# Nanobody substitutions against an M10 family metallopeptidase C-terminal domain-containing protein

The target was an M10 family metallopeptidase C-terminal domain-containing protein from Hyphomicrobiales.

Target sequence: GEGDDVMTGGNGNDTFVFAAGFGKDTITDFSAGAGATDIVQFDHTIFADYAAVLAAAAQVGADTIITVDADNSLTLKNVSLSNLHQDDFRFVS

Starting nanobody, numbered sequentially rather than by an antibody scheme: QVQLQESGGGLVQAGGSLRLSCAASGSLVSVNPVTWYRQAPGKQREWVATMLASGLKMYASSVEGRFTLSRDNAKNTVYLQMNSLKPEDTAVYYCNLYRDYTPYWGQGTQVTVSS

Structure prediction before any mutation:
């Protein structure tokens, strides 16, 4: 949702959905990697594909931060950038 | 201002190798992500591999173990070494460079893998 959210999915397959203007959000327990059970879903107007996400991503300490602009970013706590996989993301119209 | 030129495509038999080059203007490959995409006739563009500015290399599952990225910062060039080529690798290969969240594209280079 809008606003700055901190989200915990817990165990299980989680989909975290982000539309334009989502604010500065944090996912505390994202499970990344090939065959991973968690998905970050972006409206395609934010990122068109996985390569666009990679271009916006940076390793900051233990975390991966995906930055759209000054007001909109997603922090994946304790996720190494090298562990991201295209299966972790979905892009919708 | 950003100019990209792919080269190194051609016709090769299955099992063969090609090395693609993506030459960028200026000193852009050392500080910006460079991505290879491919597009076969009648198909959507497919992500192949990305070289991040840090030097981290990431590959699509379909090419991992067969394709290898490298770069030469002095020549402002990213390379895609393609080994063990298969007919399904046949496509136009495009390089793409992101600068300030804006993608810039080359013209593409044709790769054709015959059986």
């Amino acid at each position: 949702g809008e606003g700055d959210d901190v989200m915990t999915g817990g165990n299980g397959n989680d989909t975290f959905v982000f539309a334009a203007g989502f604010g500065k959000d944090t996912i505390t327990d994202f499970s990344a990697g090939a065959g991973a059970t968690d998905i970050v879903q972006f409206d395609h107007t934010i990122f068109a594909d996985y390569a666009a996400v990679l271009a916006a991503a940076a390793q900051v300490g233990a975390d991966t931060i995906i930055t759209v602009d000054a007001d909109n970013s997603l922090t994946l706590k304790n996720v190494s950038l090298s562990n991201l996989h295209q299966d972790d993301f979905r892009f919708v119209s | 201002q950003v100019q990209l030129q792919e080269s190194g495509g051609g016709l090769v038999q299955a099992g063969g190798s090609l090395r693609l080059s993506c030459a960028a203007s200026g000193s852009l490959v050392s500080v910006n992500p460079v991505t290879w995409y491919r597009q076969a006739p009648g198909k959507q563009r497919e992500w192949v591999a990305t070289m991040l500015a840090s030097g981290l290399k990431m590959y699509a599952s379909s090419v991992e173990g067969r394709f290898t990225l490298s770069r030469d910062n002095a020549k402002n060039t990213v390379y895609l070494q393609m080994n063990s080529l298969k007919p399904e690798d046949t496509a136009v290969y495009y390089c793409n460079l992101y600068r300030d969240y804006t993608p810039y594209w080359g013209q593409g280079t044709q790769v054709t893998v015959s059986s």

Every structure and every effect on binding described here came from a model's predictions and its scoring of the interface, not from measurement.

## The CDRs along the target's helices

The first step, T50I in CDR2, ranked higher than the starting design. Threonine had packed against target L54, and isoleucine reached A55 as well, while nearby contacts rearranged. Trading a hydroxyl for more hydrocarbon probably suited this nonpolar helical patch. The variant became the template for the next step.

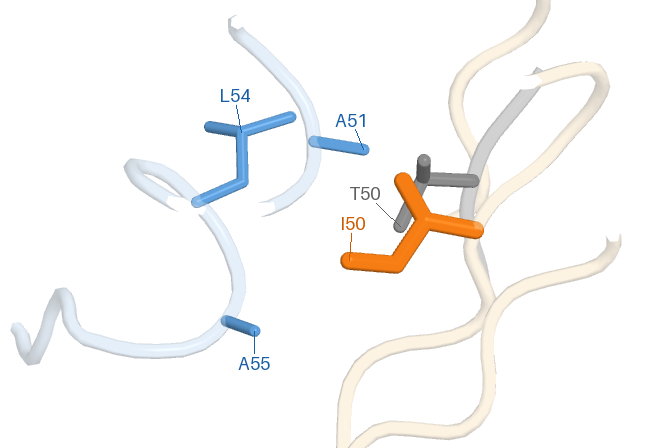
T50I with target A51, L54 and A55, showing the old side chain in gray, the new one in orange and target residues in blue. Throughout, dashed lines are the polar contacts of just the one model drawn; the text goes by what most predictions agree on, which may be fewer bonds.

P33Y/Y101S, in CDR1 and CDR3, was far inferior by the score. In the template, P33 lay against target A55 and Y101 against target T67 and D69. The variant could not be placed reliably, and this step could not apportion the damage between the two substitutions.

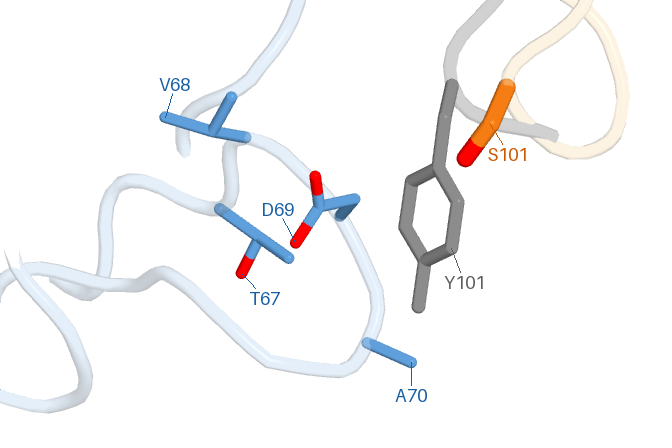
Y101S laid onto the template's pose, with target T67, V68, D69 and A70.

L52G in CDR2 ranked much lower. The leucine had rested on target L54, and without it no dependable binding mode emerged. Glycine may have both emptied that space and loosened the loop.

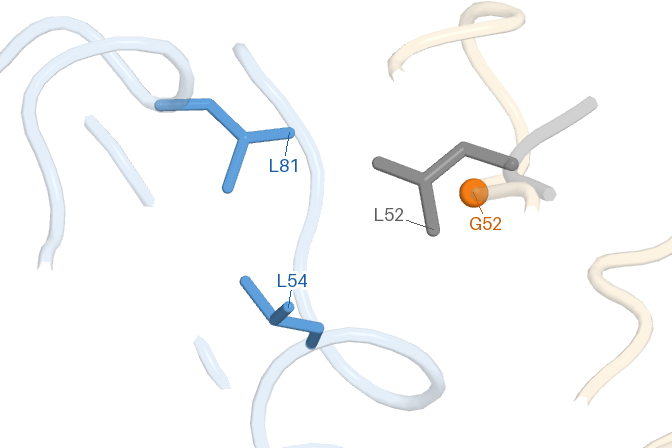
L52G laid onto the template's pose, with target L54 and L81.

With Y98R in CDR3, the design was superior by the score. Arginine kept tyrosine's packing on target A55 and A56 and added hydrogen bonds to the backbone of target T67 and V68. Its long stem apparently covered the alanines while its guanidinium reached the strand's carbonyls. R98 joined the template.

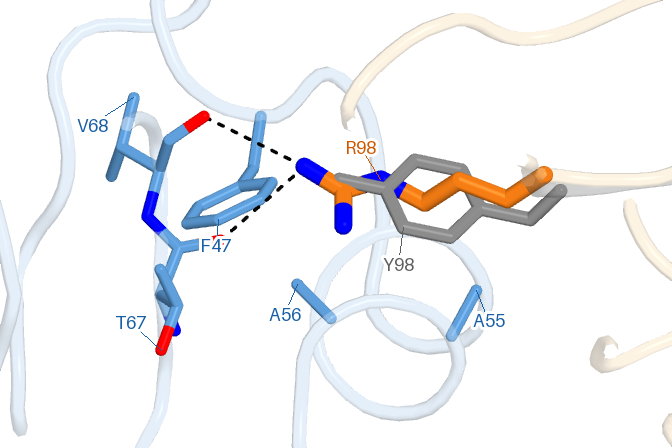
Y98R with target F47, A55, A56, T67 and V68.

L52Y in CDR2 ranked far below the new template. Leucine had contacted target L54 and L81, whereas tyrosine met target T67 in a shifted pose. Binder W47 lost target D49, and binder I50 lost target A55. The ring seemed too large for the original site.

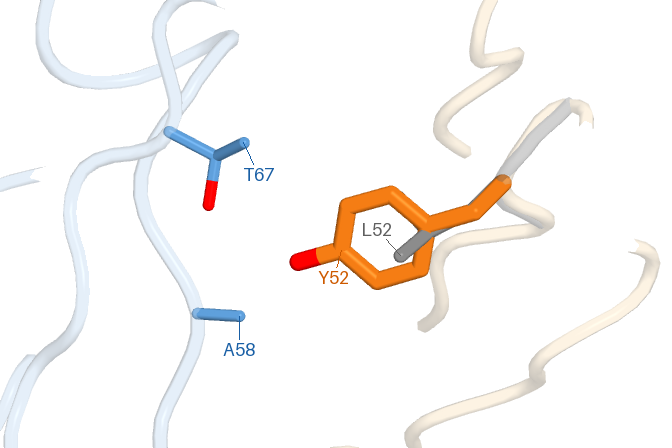
L52Y with target A58 and T67, the old binder laid onto the new pose.

By the score, T35Y in CDR1 was greatly inferior. Threonine had only grazed target A51, and the tyrosine variant found no convincing placement. So light a contact evidently did not mean there was room for a ring.

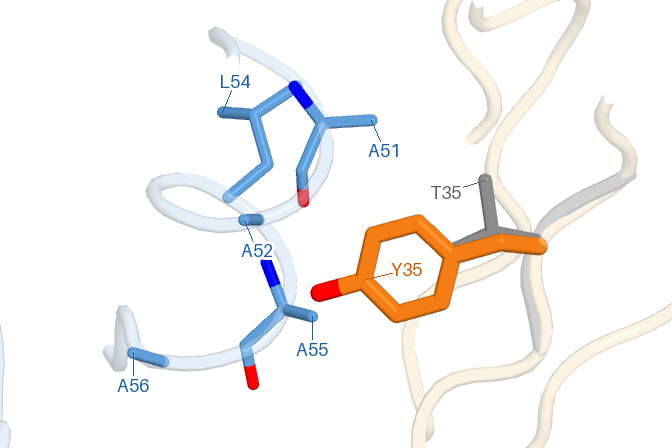
T35Y laid onto the template's pose, with target A51, A52, L54, A55 and A56.

L52N in CDR2 ranked about level with the template and was not kept. Asparagine merely brushed target L54, A57 and L81, while binder Y101 gained a contact with target V68. Set beside glycine and tyrosine, this suggested that a leucine-like size mattered more than hydrophobicity here.

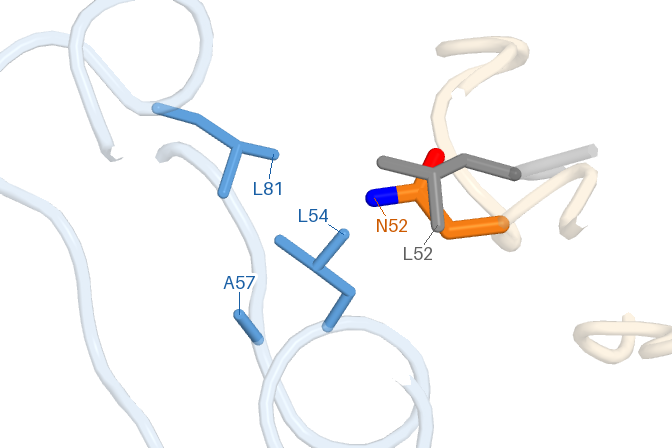
L52N with target L54, A57 and L81.

## CDR1 and the end of CDR2

S30E in CDR1 left the ranking essentially unchanged, and serine stayed. Neither side chain made a lasting contact with the target, so the added charge presumably faced solvent.

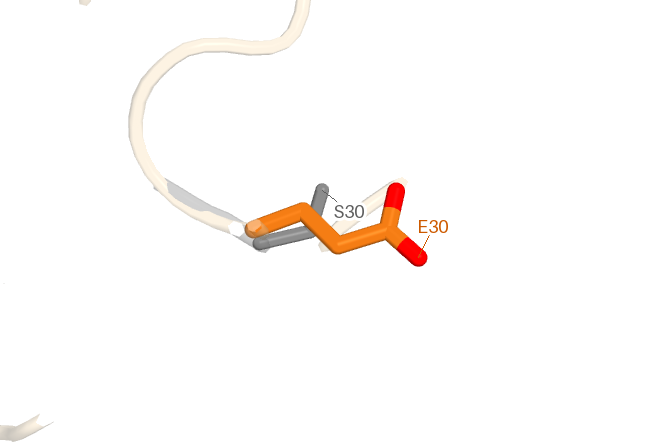
S30E, with no target residue near enough to be drawn.

The pair P33M/M58L, in CDR1 and CDR2, ranked far lower. P33 had packed on target A55 and M58 on target L54, but the variant's position on the target was uncertain. Losing proline's rigidity was one possible cause, though neither substitution was tested alone.

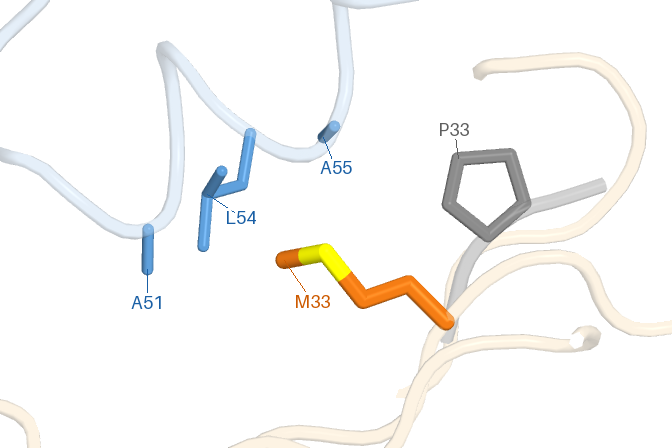
P33M with target A51, L54 and A55.

V31I/M58F, also in CDR1 and CDR2, proved superior by the score, and both substitutions entered the template. Position 31 had no persistent target contact before or after. Phenylalanine packed on target L54 as methionine had, and binder L56 gained a contact with target L81. An aromatic ring plausibly suited these leucines, but the gain could not be assigned to either substitution.

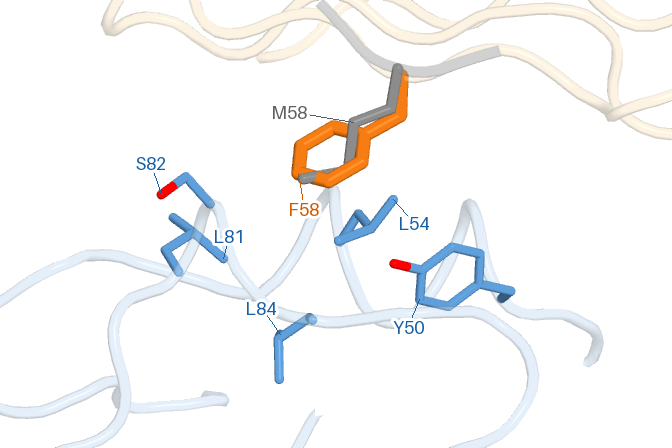
M58F with target Y50, L54, L81, S82 and L84.

## Positions facing the target's strand and helices

Y101D in CDR3 ranked lower. Tyrosine had lain across target T67, D69 and A70, whereas aspartate held no stable contact. Binder R98 also lost both backbone hydrogen bonds and its packing on target A56. The missing ring may have left R98 unsupported, and repulsion from target D69 may have contributed.

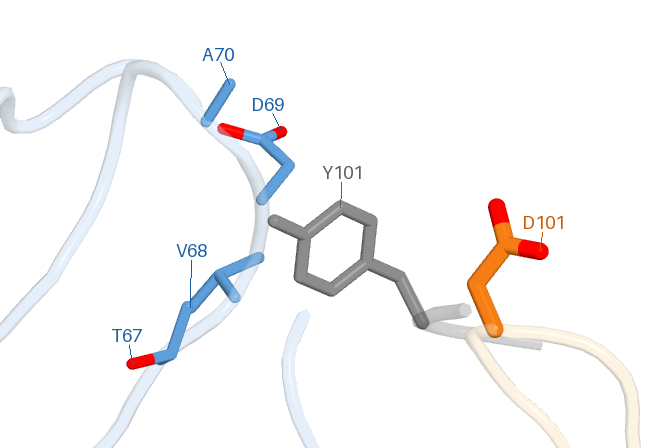
Y101D with target T67, V68, D69 and A70.

T35L in CDR1 was far inferior by the score. Leucine pressed on target A51, which threonine had hardly reached, but binder L52 lost target L54, and binder R98 lost target A56 and its hydrogen bond to target T67. As with tyrosine, the extra bulk probably wedged the surfaces apart.

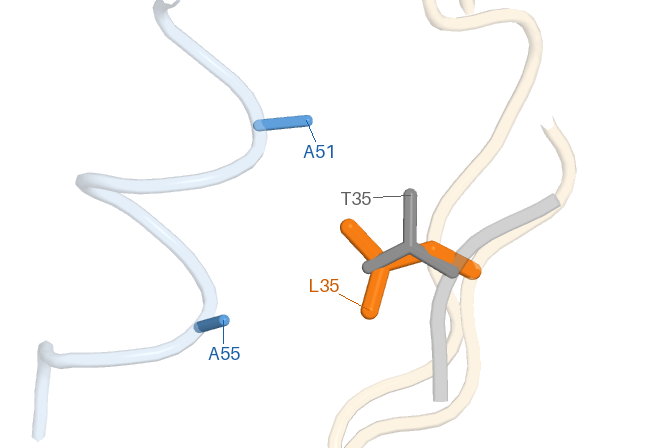
T35L with target A51 and A55.

F58V in CDR2 made no clear difference to the ranking, so phenylalanine remained. Valine still packed on target L54, although binder L56 lost target L81. The ring appeared dispensable.

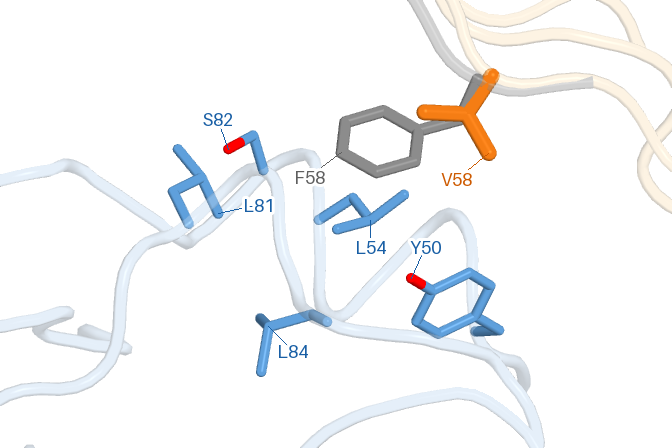
F58V with target Y50, L54, L81, S82 and L84.

On its own, P33Y in CDR1 ranked far lower. Proline's contact with target A55 disappeared, and tyrosine formed no steady replacement. This substitution could therefore have been enough to explain the earlier P33Y/Y101S result.

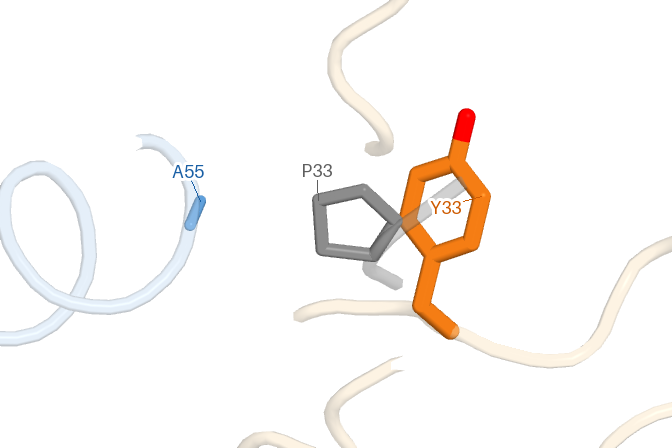
P33Y with target A55.

P33F was likewise much inferior by the score. Phenylalanine also failed to keep the contact with target A55, so tyrosine's hydroxyl was unlikely to have been the problem. Proline's compact shape, or its restraint of the CDR1 backbone, probably mattered.

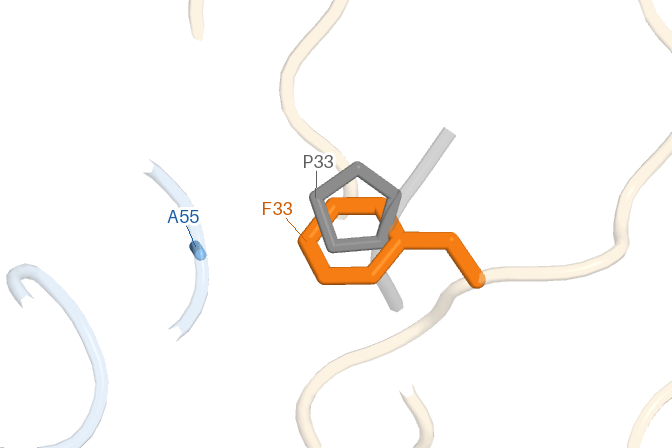
P33F with target A55.

F58A in CDR2 ranked about the same as the template and was not adopted. Alanine scarcely reached target L54, on which phenylalanine had packed, while binder I50 picked up target A51. This tolerance cast further doubt on crediting F58 alone for the V31I/M58F gain.

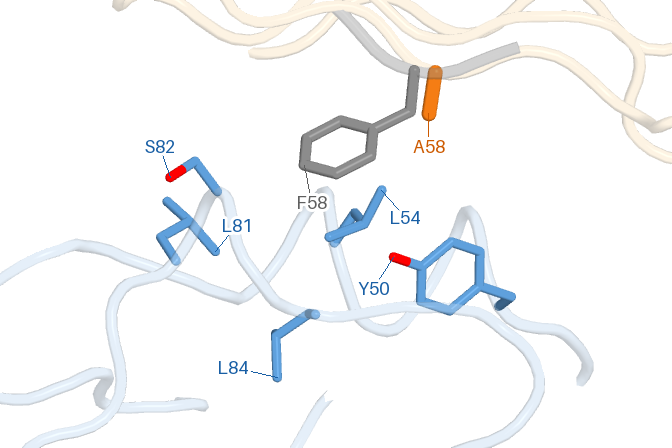
F58A with target Y50, L54, L81, S82 and L84.

Y101K in CDR3 fell far lower in the ranking. Of tyrosine's partners, target T67, D69 and A70, lysine kept only T67. Binder I50 gained target A51, but binder R98 again lost target A56 and both backbone hydrogen bonds. With either charge disfavored, the lost ring seemed the likelier common cause; the contacts did not explain why lysine fared worse than aspartate.

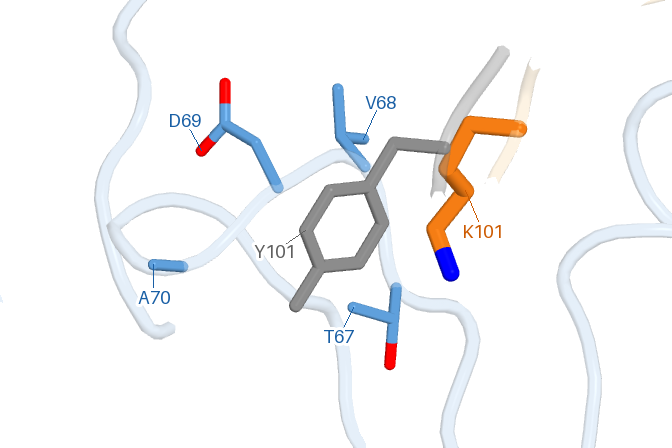
Y101K with target T67, V68, D69 and A70.

Y101F was comparable by the score, and tyrosine was retained. Phenylalanine preserved the packing on target T67, D69 and A70, suggesting that the ring did the work and the hydroxyl added little.

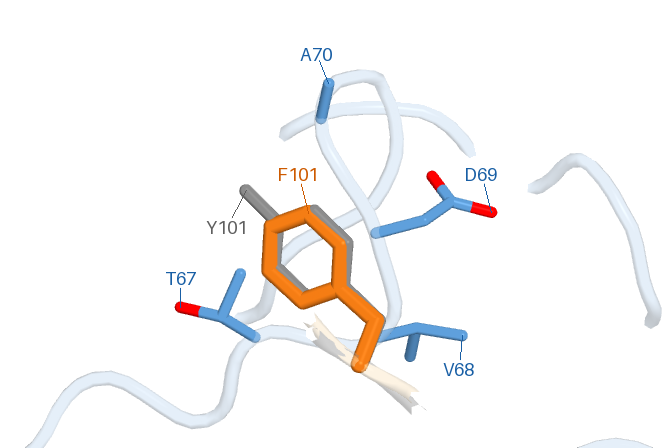
Y101F with target T67, V68, D69 and A70.

## The interface as a whole

The best design carried V31I/T50I/M58F/Y98R. It ranked far higher than the starting nanobody, and its interface was predicted with confidence.

Final sequence: QVQLQESGGGLVQAGGSLRLSCAASGSLVSINPVTWYRQAPGKQREWVAIMLASGLKFYASSVEGRFTLSRDNAKNTVYLQMNSLKPEDTAVYYCNLRRDYTPYWGQGTQVTVSS

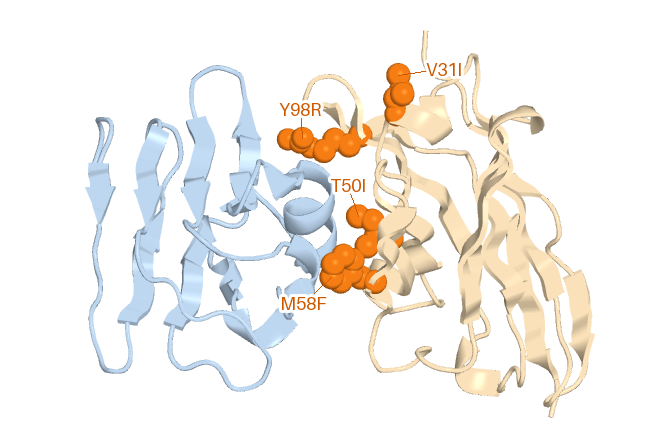
The final complex, with the target in pale blue, the binder in pale orange and side chains that differ from the start as orange spheres.

The predictions favored close nonpolar packing on the target's helical L54 and A55, supplied by isoleucine at binder position 50 and proline at 33. Position 52, facing target L54 and L81, called for a medium-sized side chain, with leucine and asparagine comparable. In CDR3, the preference was for arginine at 98, spanning target A55 and A56 to bond with the backbone of target T67 and V68, and an aromatic ring at 101 over target T67, D69 and A70.

Binder Y37, W47 and L56 completed the modelled interface but were never varied. Y37 hydrogen-bonded to target D49, W47 packed on target D49, Y50 and A51, and L56 lay against target L81 and S82. Position 58 tolerated phenylalanine, valine or alanine, and position 30 tolerated glutamate.

The predictions argued against aromatic residues at binder position 33, bulky replacements for threonine at 35, glycine or tyrosine at 52, and a charged side chain of either sign at 101.